Engineer: The target is a toxin from a Rhizobiaceae bacterium, possibly just one domain of it: MARYRLSRIADQKIESIYEYSILRFGEAQADSYFLGLHDLFELLASNPLMGQEEPELGDGIRRFLYEAHIVFYRPMSDGVLILDLKGVRQR

The starting binder is an antibody Fv: VH: EVQLQQSGPGLVKPSQTLSLTCAISGDSVSRVAVSWNWIRQSPSRGLEWLGRTYYTTKWHNDYAVSVKSRITINPDTSKNQFSLQLNSVTPEDTAVYYCARARKRVVSRQFYYTIDVWGQGTMVTVSS VL: QAVVTQPASVSGSPGQSITISCTGTSSDVRVLDGVSWYQQHPGKAPKLIIYEVDRRPSGISYRFSGSKSGNTASLTISGLQAEDEANYYCSSNQIPISFGGGTKVTVL

Predicted complex (target, then binder):
């Protein structure tokens, strides 16, 4: 079964994003964003090549935009490893 | 490093109120996405979750059904602590009491609450 | 309220692998998707050793691993050592939090 795993860095950033979202937007909006982010991780695990290649960060690294964040990940034999998340800087 | 330091009396008479305090270092009692819990342990009942307090935009509590009519858990933001009060105790309330931090987590579109830090434990005996 | 069950005891010889089961009493397999495992030595507070089925906190030995199949989660201790002799608890981690009855591990 295809699975996603979180790096230590990604896990810490997801927690920080959630805490920020609770304080700024309230629990209901933060929960919705947080659940949606994990839905994306499951989609990436089932479709490891759907993100855009990001060779400047390293071989096999891909990126995918989700709302206010860019998700960086690497395809694995049985899913994906989520490496990092970064906020979108420009609109 | 987060540490939880418990305090309170170890002997309480039946029908009285059990009161314990948990001091937090390395974290804030008002930190969002965590909760502050009380658990007790006895040889006959094992580990038993009693309840929690936590902050989002306001304070919330959840209590185990078995103690809901008798329990209160309160934060104290000025002292960075939280407390347990259990009213009308009986000898069946004799146990080791733990405070604990739990983190709010997501797996497969469900929320889970993982206890990751425990206090040292306080043995409370309810006896006349 | 979700209830989970564990065997009362498991034993093994030094260097062997042992497995402790944690079985949900409900048909809802999601009860165990957030399962955690705690080790408790006598007179000490419990310590988190596995969370979210198979994740290991920093500082926990690679000899501890977790898995889940259907309605049963498992904790495996490989290369069993004398220091592993303790009580082990699983927890379902939905609200209200529910702990298993605990498993005493004996190292022969």

Where does it sit?

Analyst: Mainly on an acidic helical face running from Asp11 to Glu42, with Tyr18, Ile22, Phe34 and Leu35 among the charges, and beside a strand carrying Arg3. Antibody residues take H: for heavy or L: for light, numbered sequentially along each chain, and target residues have no prefix. Every structure and binding effect here is computed, not measured.

Engineer: The first step is H:Arg109→Ile, in CDR-H3, where the arginine lies against Asp39 and forms a salt bridge with it. What happens to binding?

Analyst: It is predicted to get much weaker, and the variant cannot be placed reliably on the target. Isoleucine offers a carboxylate neither charge nor a hydrogen bond, so Asp39 probably needs a polar partner.

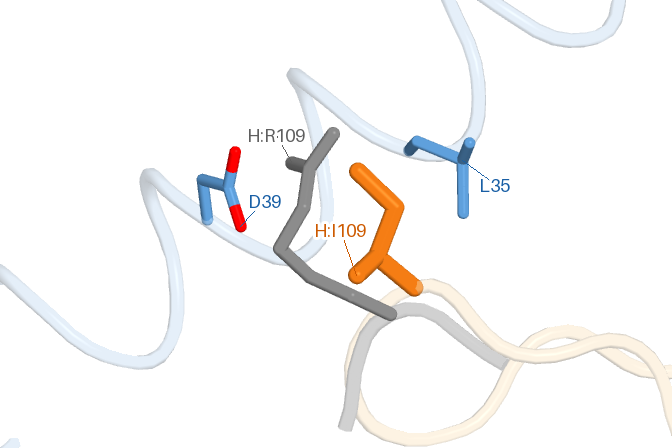
H:Arg109→Ile overlaid on the parent's pose near Leu35 and Asp39, with the old side chain gray, the new one orange and target residues blue. Throughout, dashed lines are the polar contacts of just the one model drawn; the text follows the consensus of the predictions, so the two can differ.

Engineer: In the same loop, H:Arg105 pairs with Asp11, and H:Phe111 rests on Asp31 and Leu35. Where does H:Arg105→Gln with H:Phe111→Trp land relative to the parent sequence?

Analyst: Below it, in the predictions. Tryptophan keeps the old contacts and reaches Tyr18, but glutamine finds no lasting partner. The lost salt bridge or the bulkier ring could be responsible.

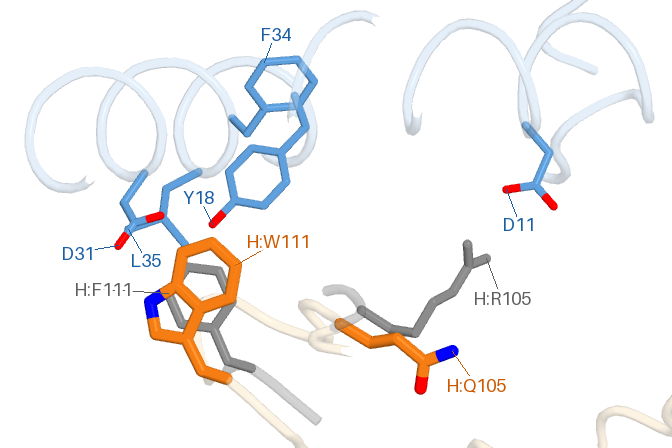
H:Arg105→Gln and H:Phe111→Trp, with Asp11, Tyr18, Asp31, Phe34 and Leu35.

Engineer: H:Val32 in CDR-H1 nestles against Glu19, Ile22 and Leu23, and H:Val106 in CDR-H3 against Phe34, Leu35 and His38. Do H:Val32→Phe and H:Val106→Met together make the association less stable?

Analyst: Yes, far less stable as modelled, with no dependable pose. Both replacements are larger and may crowd the helices, though neither can be singled out.

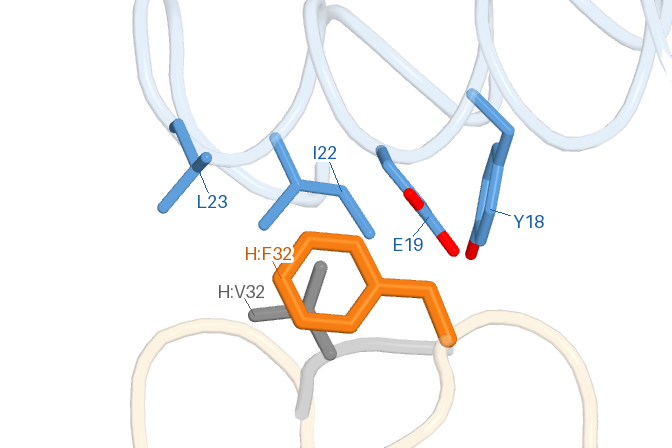
H:Val32→Phe, with Tyr18, Glu19, Ile22 and Leu23.

Engineer: If we make H:Phe111→Arg, replacing the ring that covers Asp31 and Leu35, do we lose affinity?

Analyst: Yes, predicted affinity falls. Arginine forms a salt bridge with Asp31, and the H:Val106 backbone gains a hydrogen bond to His38, but position 111 no longer touches Leu35. That hydrophobic contact seems worth more than the added charge pair.

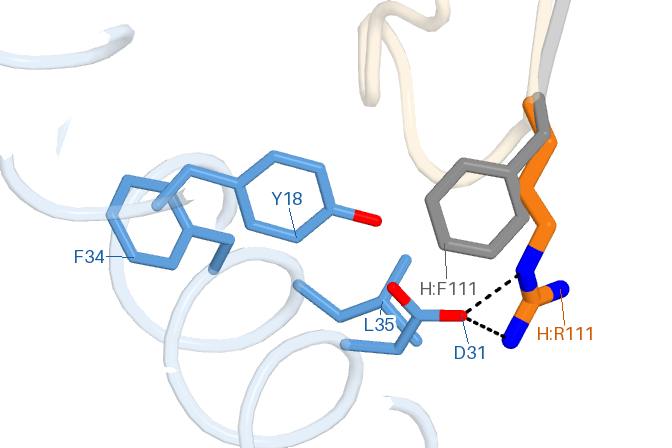
H:Phe111→Arg, with Tyr18, Asp31, Phe34 and Leu35.

Engineer: H:Lys104 in CDR-H3 lies along Tyr18, hydrogen-bonds to it, and pairs with Glu27 and Asp31. How does H:Lys104→His change affinity?

Analyst: The prediction lowers it sharply and leaves the binding geometry uncertain. Histidine is shorter and mostly neutral, so it probably cannot replace an amine reaching between those carboxylates.

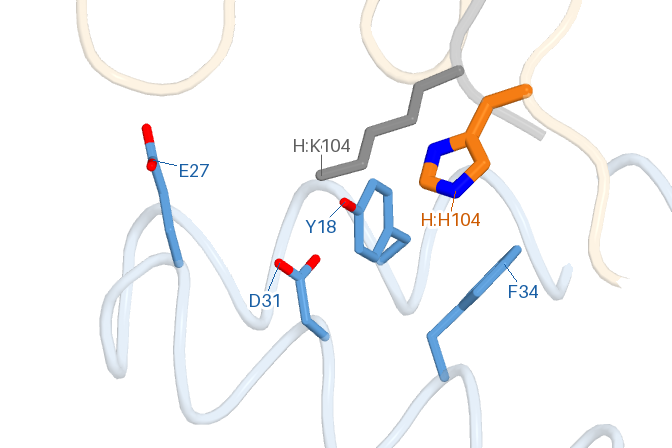
H:Lys104→His, with Tyr18, Glu27, Asp31 and Phe34.

Engineer: H:Thr56 in CDR-H2 touches Glu27, and H:Arg103 in CDR-H3 pairs with Glu15. Is binding gained or reduced with H:Thr56→Asp plus H:Arg103→Lys?

Analyst: Reduced, by the calculation. Lysine keeps the Glu15 bridge. Aspartate hydrogen-bonds to the Glu27 backbone but brings negative charge close to its side chain, and H:Val106 slips off Leu35. Repulsion is plausible, though the lysine may contribute too.

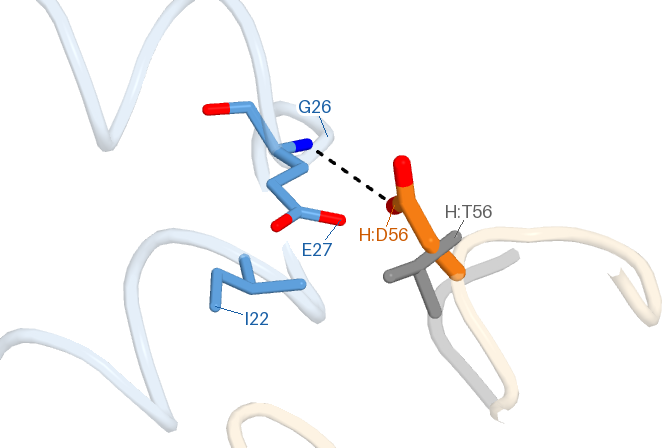
H:Thr56→Asp, with Ile22, Gly26 and Glu27.

Engineer: The next step combines H:Thr56→Leu, again at the Glu27 contact, with L:Asp54→Gly, at a CDR-L2 salt bridge to Arg3. What happens to binding?

Analyst: It is expected to get weaker. Leucine touches Ile22 as well as Glu27, while glycine loses hold of the target. The extra packing apparently fails to make up for the missing bridge, the missing threonine hydroxyl, or both.

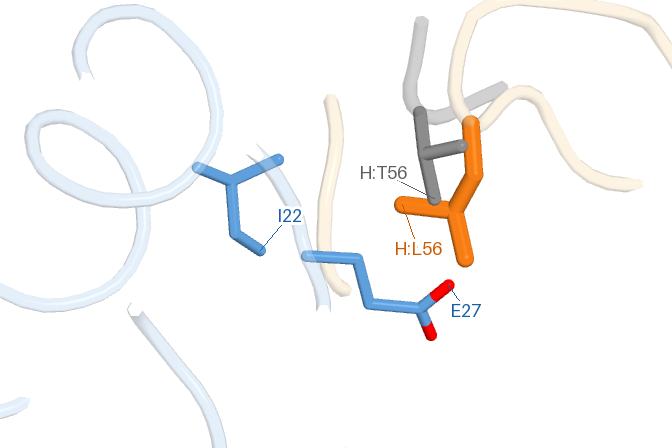
H:Thr56→Leu, with Ile22 and Glu27.

Engineer: H:Thr57 in CDR-H2 only grazes Ile22 and Gly26. Where does H:Thr57→Val land against the parent sequence?

Analyst: Far below it in predicted binding. Valine still brushes Ile22, and H:Val32 loses Leu23, changes too small to explain the drop. With the shape nearly the same, the threonine hydroxyl may be supporting the loop.

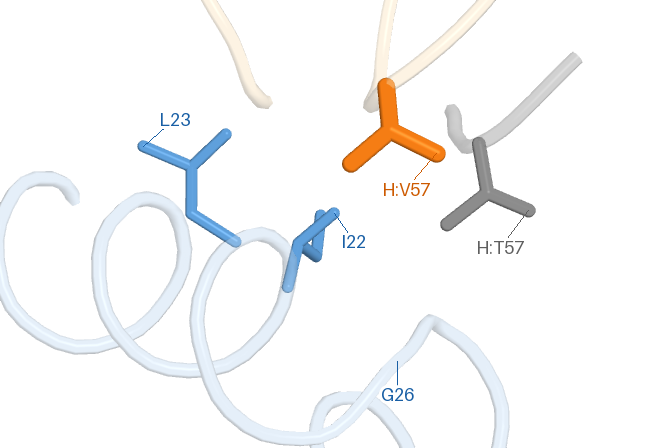
H:Thr57→Val, with Ile22, Leu23 and Gly26.

Engineer: H:Arg31 in CDR-H1 bridges Glu15 and Glu19. Does H:Arg31→Lys, together with H:Thr56→Asp at the Glu27 contact, destabilize the association?

Analyst: Yes, the modelled association becomes less stable. Lysine holds only Glu19, perhaps because its amine spans less than a guanidinium group. Aspartate again bonds to the Glu27 backbone while facing a like charge. It is a recurring suspect, but never appears alone.

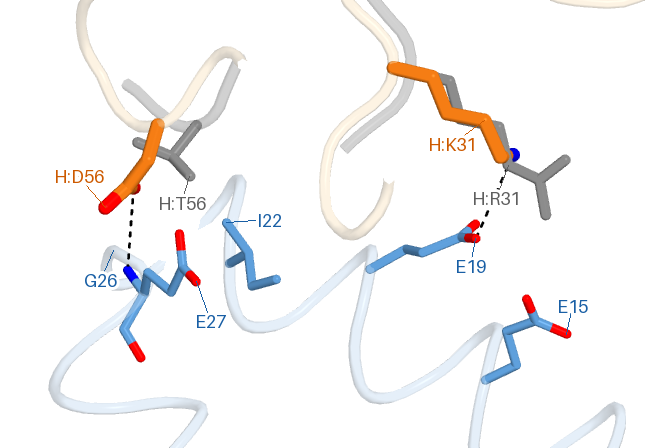
H:Arg31→Lys and H:Thr56→Asp, with Glu15, Glu19, Ile22, Gly26 and Glu27.

Engineer: If we make H:Phe111→Leu, putting an aliphatic side chain where the ring meets Asp31 and Leu35, do we lose affinity?

Analyst: Yes, computed affinity falls. Leucine just skims Asp31 and misses Leu35. Being hydrophobic is apparently not enough without the ring's reach and breadth.

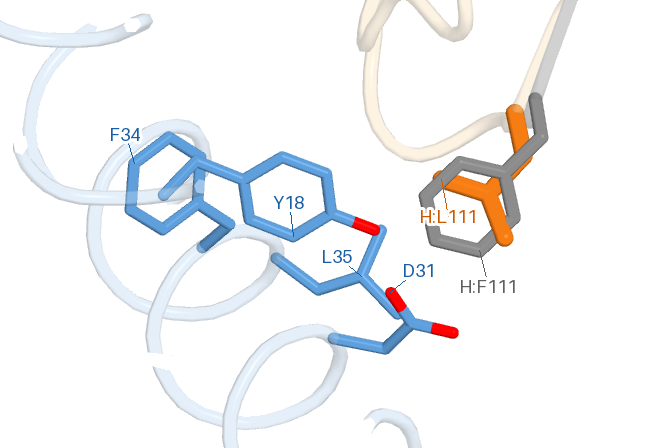
H:Phe111→Leu, with Tyr18, Asp31, Phe34 and Leu35.

Engineer: H:Ala33 in CDR-H1 sits against Tyr18. How does H:Ala33→Leu change affinity?

Analyst: It raises predicted affinity. Leucine lies across Glu15, Tyr18, Glu19 and Ile22, probably filling space that alanine leaves along the helix. That seems to outweigh H:Lys104 losing Tyr18 and H:Val106 losing Leu35. This variant becomes the parent sequence.

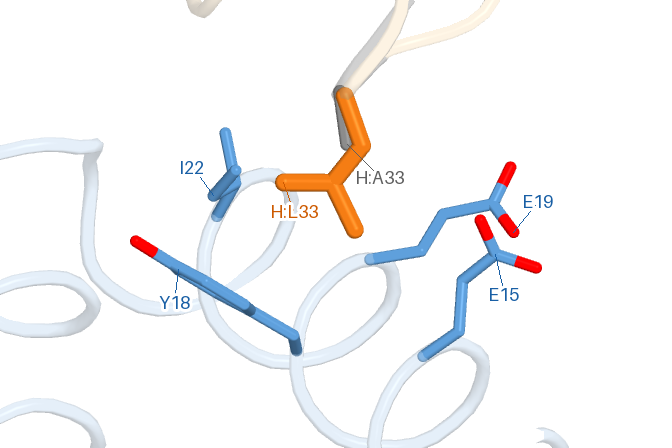
H:Ala33→Leu, with Glu15, Tyr18, Glu19 and Ile22.

Engineer: In this parent, H:Gln110 in CDR-H3 just brushes Leu35, and L:Asp54 has no consistent partner. Is binding gained or reduced with H:Gln110→Ile plus L:Asp54→Ile?

Analyst: Reduced, the predictions say. Neither isoleucine settles against the target, so the contacts explain little. Hydrophobic groups left exposed to solvent could be a cost.

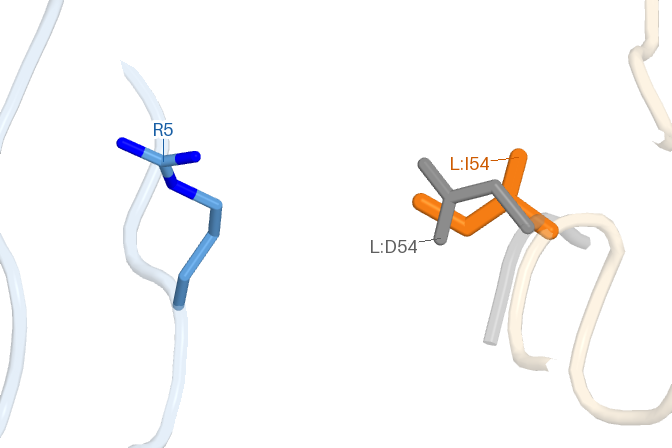
L:Asp54→Ile, with Arg5.

Engineer: H:Thr57 still skirts Ile22 and Gly26, and H:Arg103 still pairs with Glu15. What happens to binding with H:Thr57→Val and H:Arg103→Phe?

Analyst: Modelled binding gets weaker. Valine keeps the glancing contacts, while phenylalanine gives up the salt bridge and finds nothing in return. That loss may matter, but the valine is already unfavorable alone in the earlier parent.

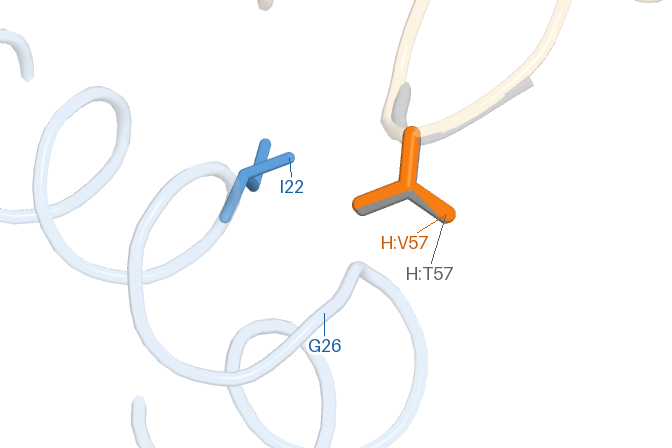
H:Thr57→Val, with Ile22 and Gly26.

Engineer: H:Val32 contacts Glu19, Ile22 and Leu23. Where does H:Val32→Lys land relative to the parent sequence?

Analyst: It is predicted below it. Lysine touches Glu19 and Ile22, but loses Leu23 and forms no salt bridge. H:Leu33 trades Glu19 and Ile22 for Phe34, and H:Lys104 loses its Glu27 bridge while regaining the Tyr18 hydrogen bond. H:Thr56 also gains a hydrogen bond to Glu27. Overall, a compact nonpolar residue seems to fit position 32 better.

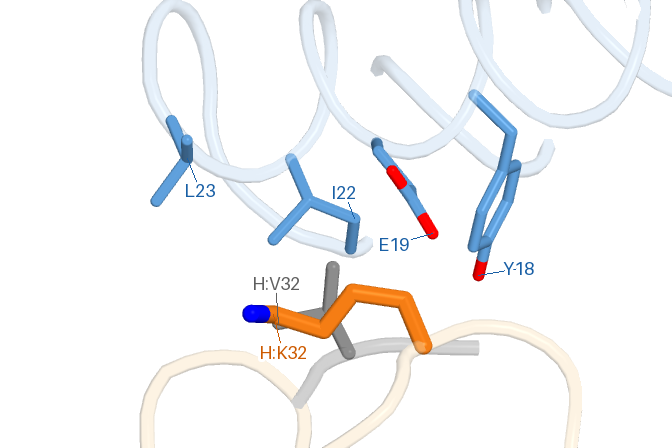
H:Val32→Lys, with Tyr18, Glu19, Ile22 and Leu23.

Engineer: H:Leu33 covers Glu15, Tyr18, Glu19 and Ile22, and L:Arg55 in CDR-L2 pairs with Asp11 in this parent. Do H:Leu33→Arg and L:Arg55→Gln make the association less stable?

Analyst: Yes, much less stable in the prediction. The new arginine touches only Glu15 and Tyr18, with no salt bridge, and glutamine lets go of Asp11. Lost packing and lost charge pairing could both contribute.

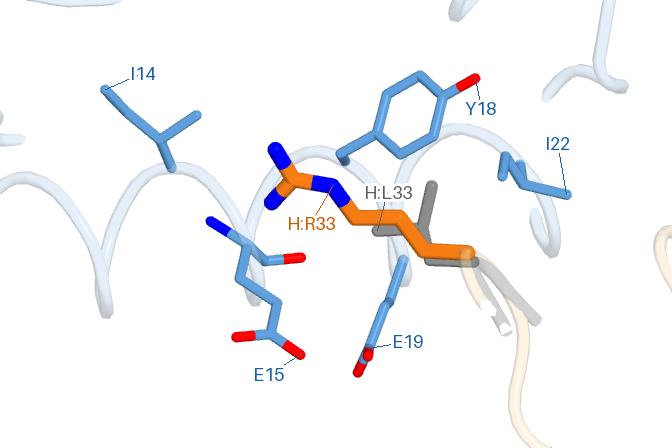
H:Leu33→Arg, with Ile14, Glu15, Tyr18, Glu19 and Ile22.

Engineer: H:Tyr54 in CDR-H2 makes a passing contact with Glu27, and H:Arg109 has its bridge to Asp39. If we make H:Tyr54→Asn and H:Arg109→His, do we lose affinity?

Analyst: No, we gain predicted affinity, and both mutations enter the parent sequence. Asparagine stays clear of the target. Histidine hydrogen-bonds to Asp39 and lies against it and Leu35, while H:Val106 recovers Leu35. Unlike isoleucine, histidine is polar, which suggests a hydrogen bond can serve here without a salt bridge. The gain could still come from either mutation.

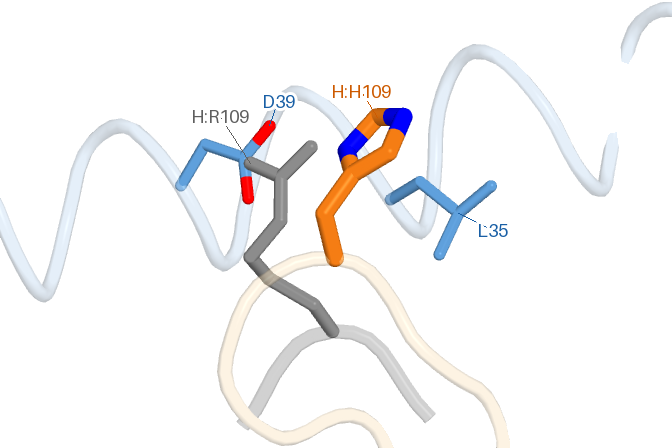
H:Arg109→His, with Leu35 and Asp39.

Engineer: Which design comes out best overall?

Analyst: The one carrying H:Ala33→Leu, H:Tyr54→Asn and H:Arg109→His, predicted to bind far better than the start, with a confidently modelled interface: VH: EVQLQQSGPGLVKPSQTLSLTCAISGDSVSRVLVSWNWIRQSPSRGLEWLGRTNYTTKWHNDYAVSVKSRITINPDTSKNQFSLQLNSVTPEDTAVYYCARARKRVVSHQFYYTIDVWGQGTMVTVSS VL: QAVVTQPASVSGSPGQSITISCTGTSSDVRVLDGVSWYQQHPGKAPKLIIYEVDRRPSGISYRFSGSKSGNTASLTISGLQAEDEANYYCSSNQIPISFGGGTKVTVL

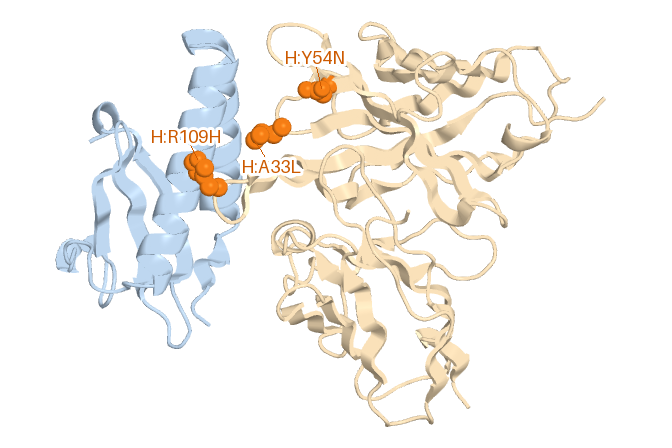
The final complex, with the target pale blue, the binder pale orange and the side chains that differ from the start as orange spheres.

Engineer: So what does this target want from a binder?

Analyst: The predictions favor well-fitted nonpolar side chains bordered by partners for its acids. Compact H:Val32 and larger H:Leu33 cover the helix around Tyr18, with the leucine also reaching Phe34 in the final model. H:Val106 and aromatic H:Phe111 cover Phe34 and Leu35. Around them, H:Arg31 and H:Arg103 pair with Glu15, H:Lys104 holds Asp31 and Tyr18, and H:His109 gives Asp39 a hydrogen bond. H:Thr56 and H:His60 hydrogen-bond to Glu27, and L:Asp54 pairs with Arg3.

They also favor keeping H:Thr57, despite its faint contact. They disfavor histidine at H:104, isoleucine facing Asp39, a smaller side chain at H:111 and, less certainly, an acid beside Glu27 or enlarging H:Val32 and H:Val106 together. Even on this acidic face, positive charge fares poorly in the predictions where it replaces hydrophobic packing, as at H:32 and H:111.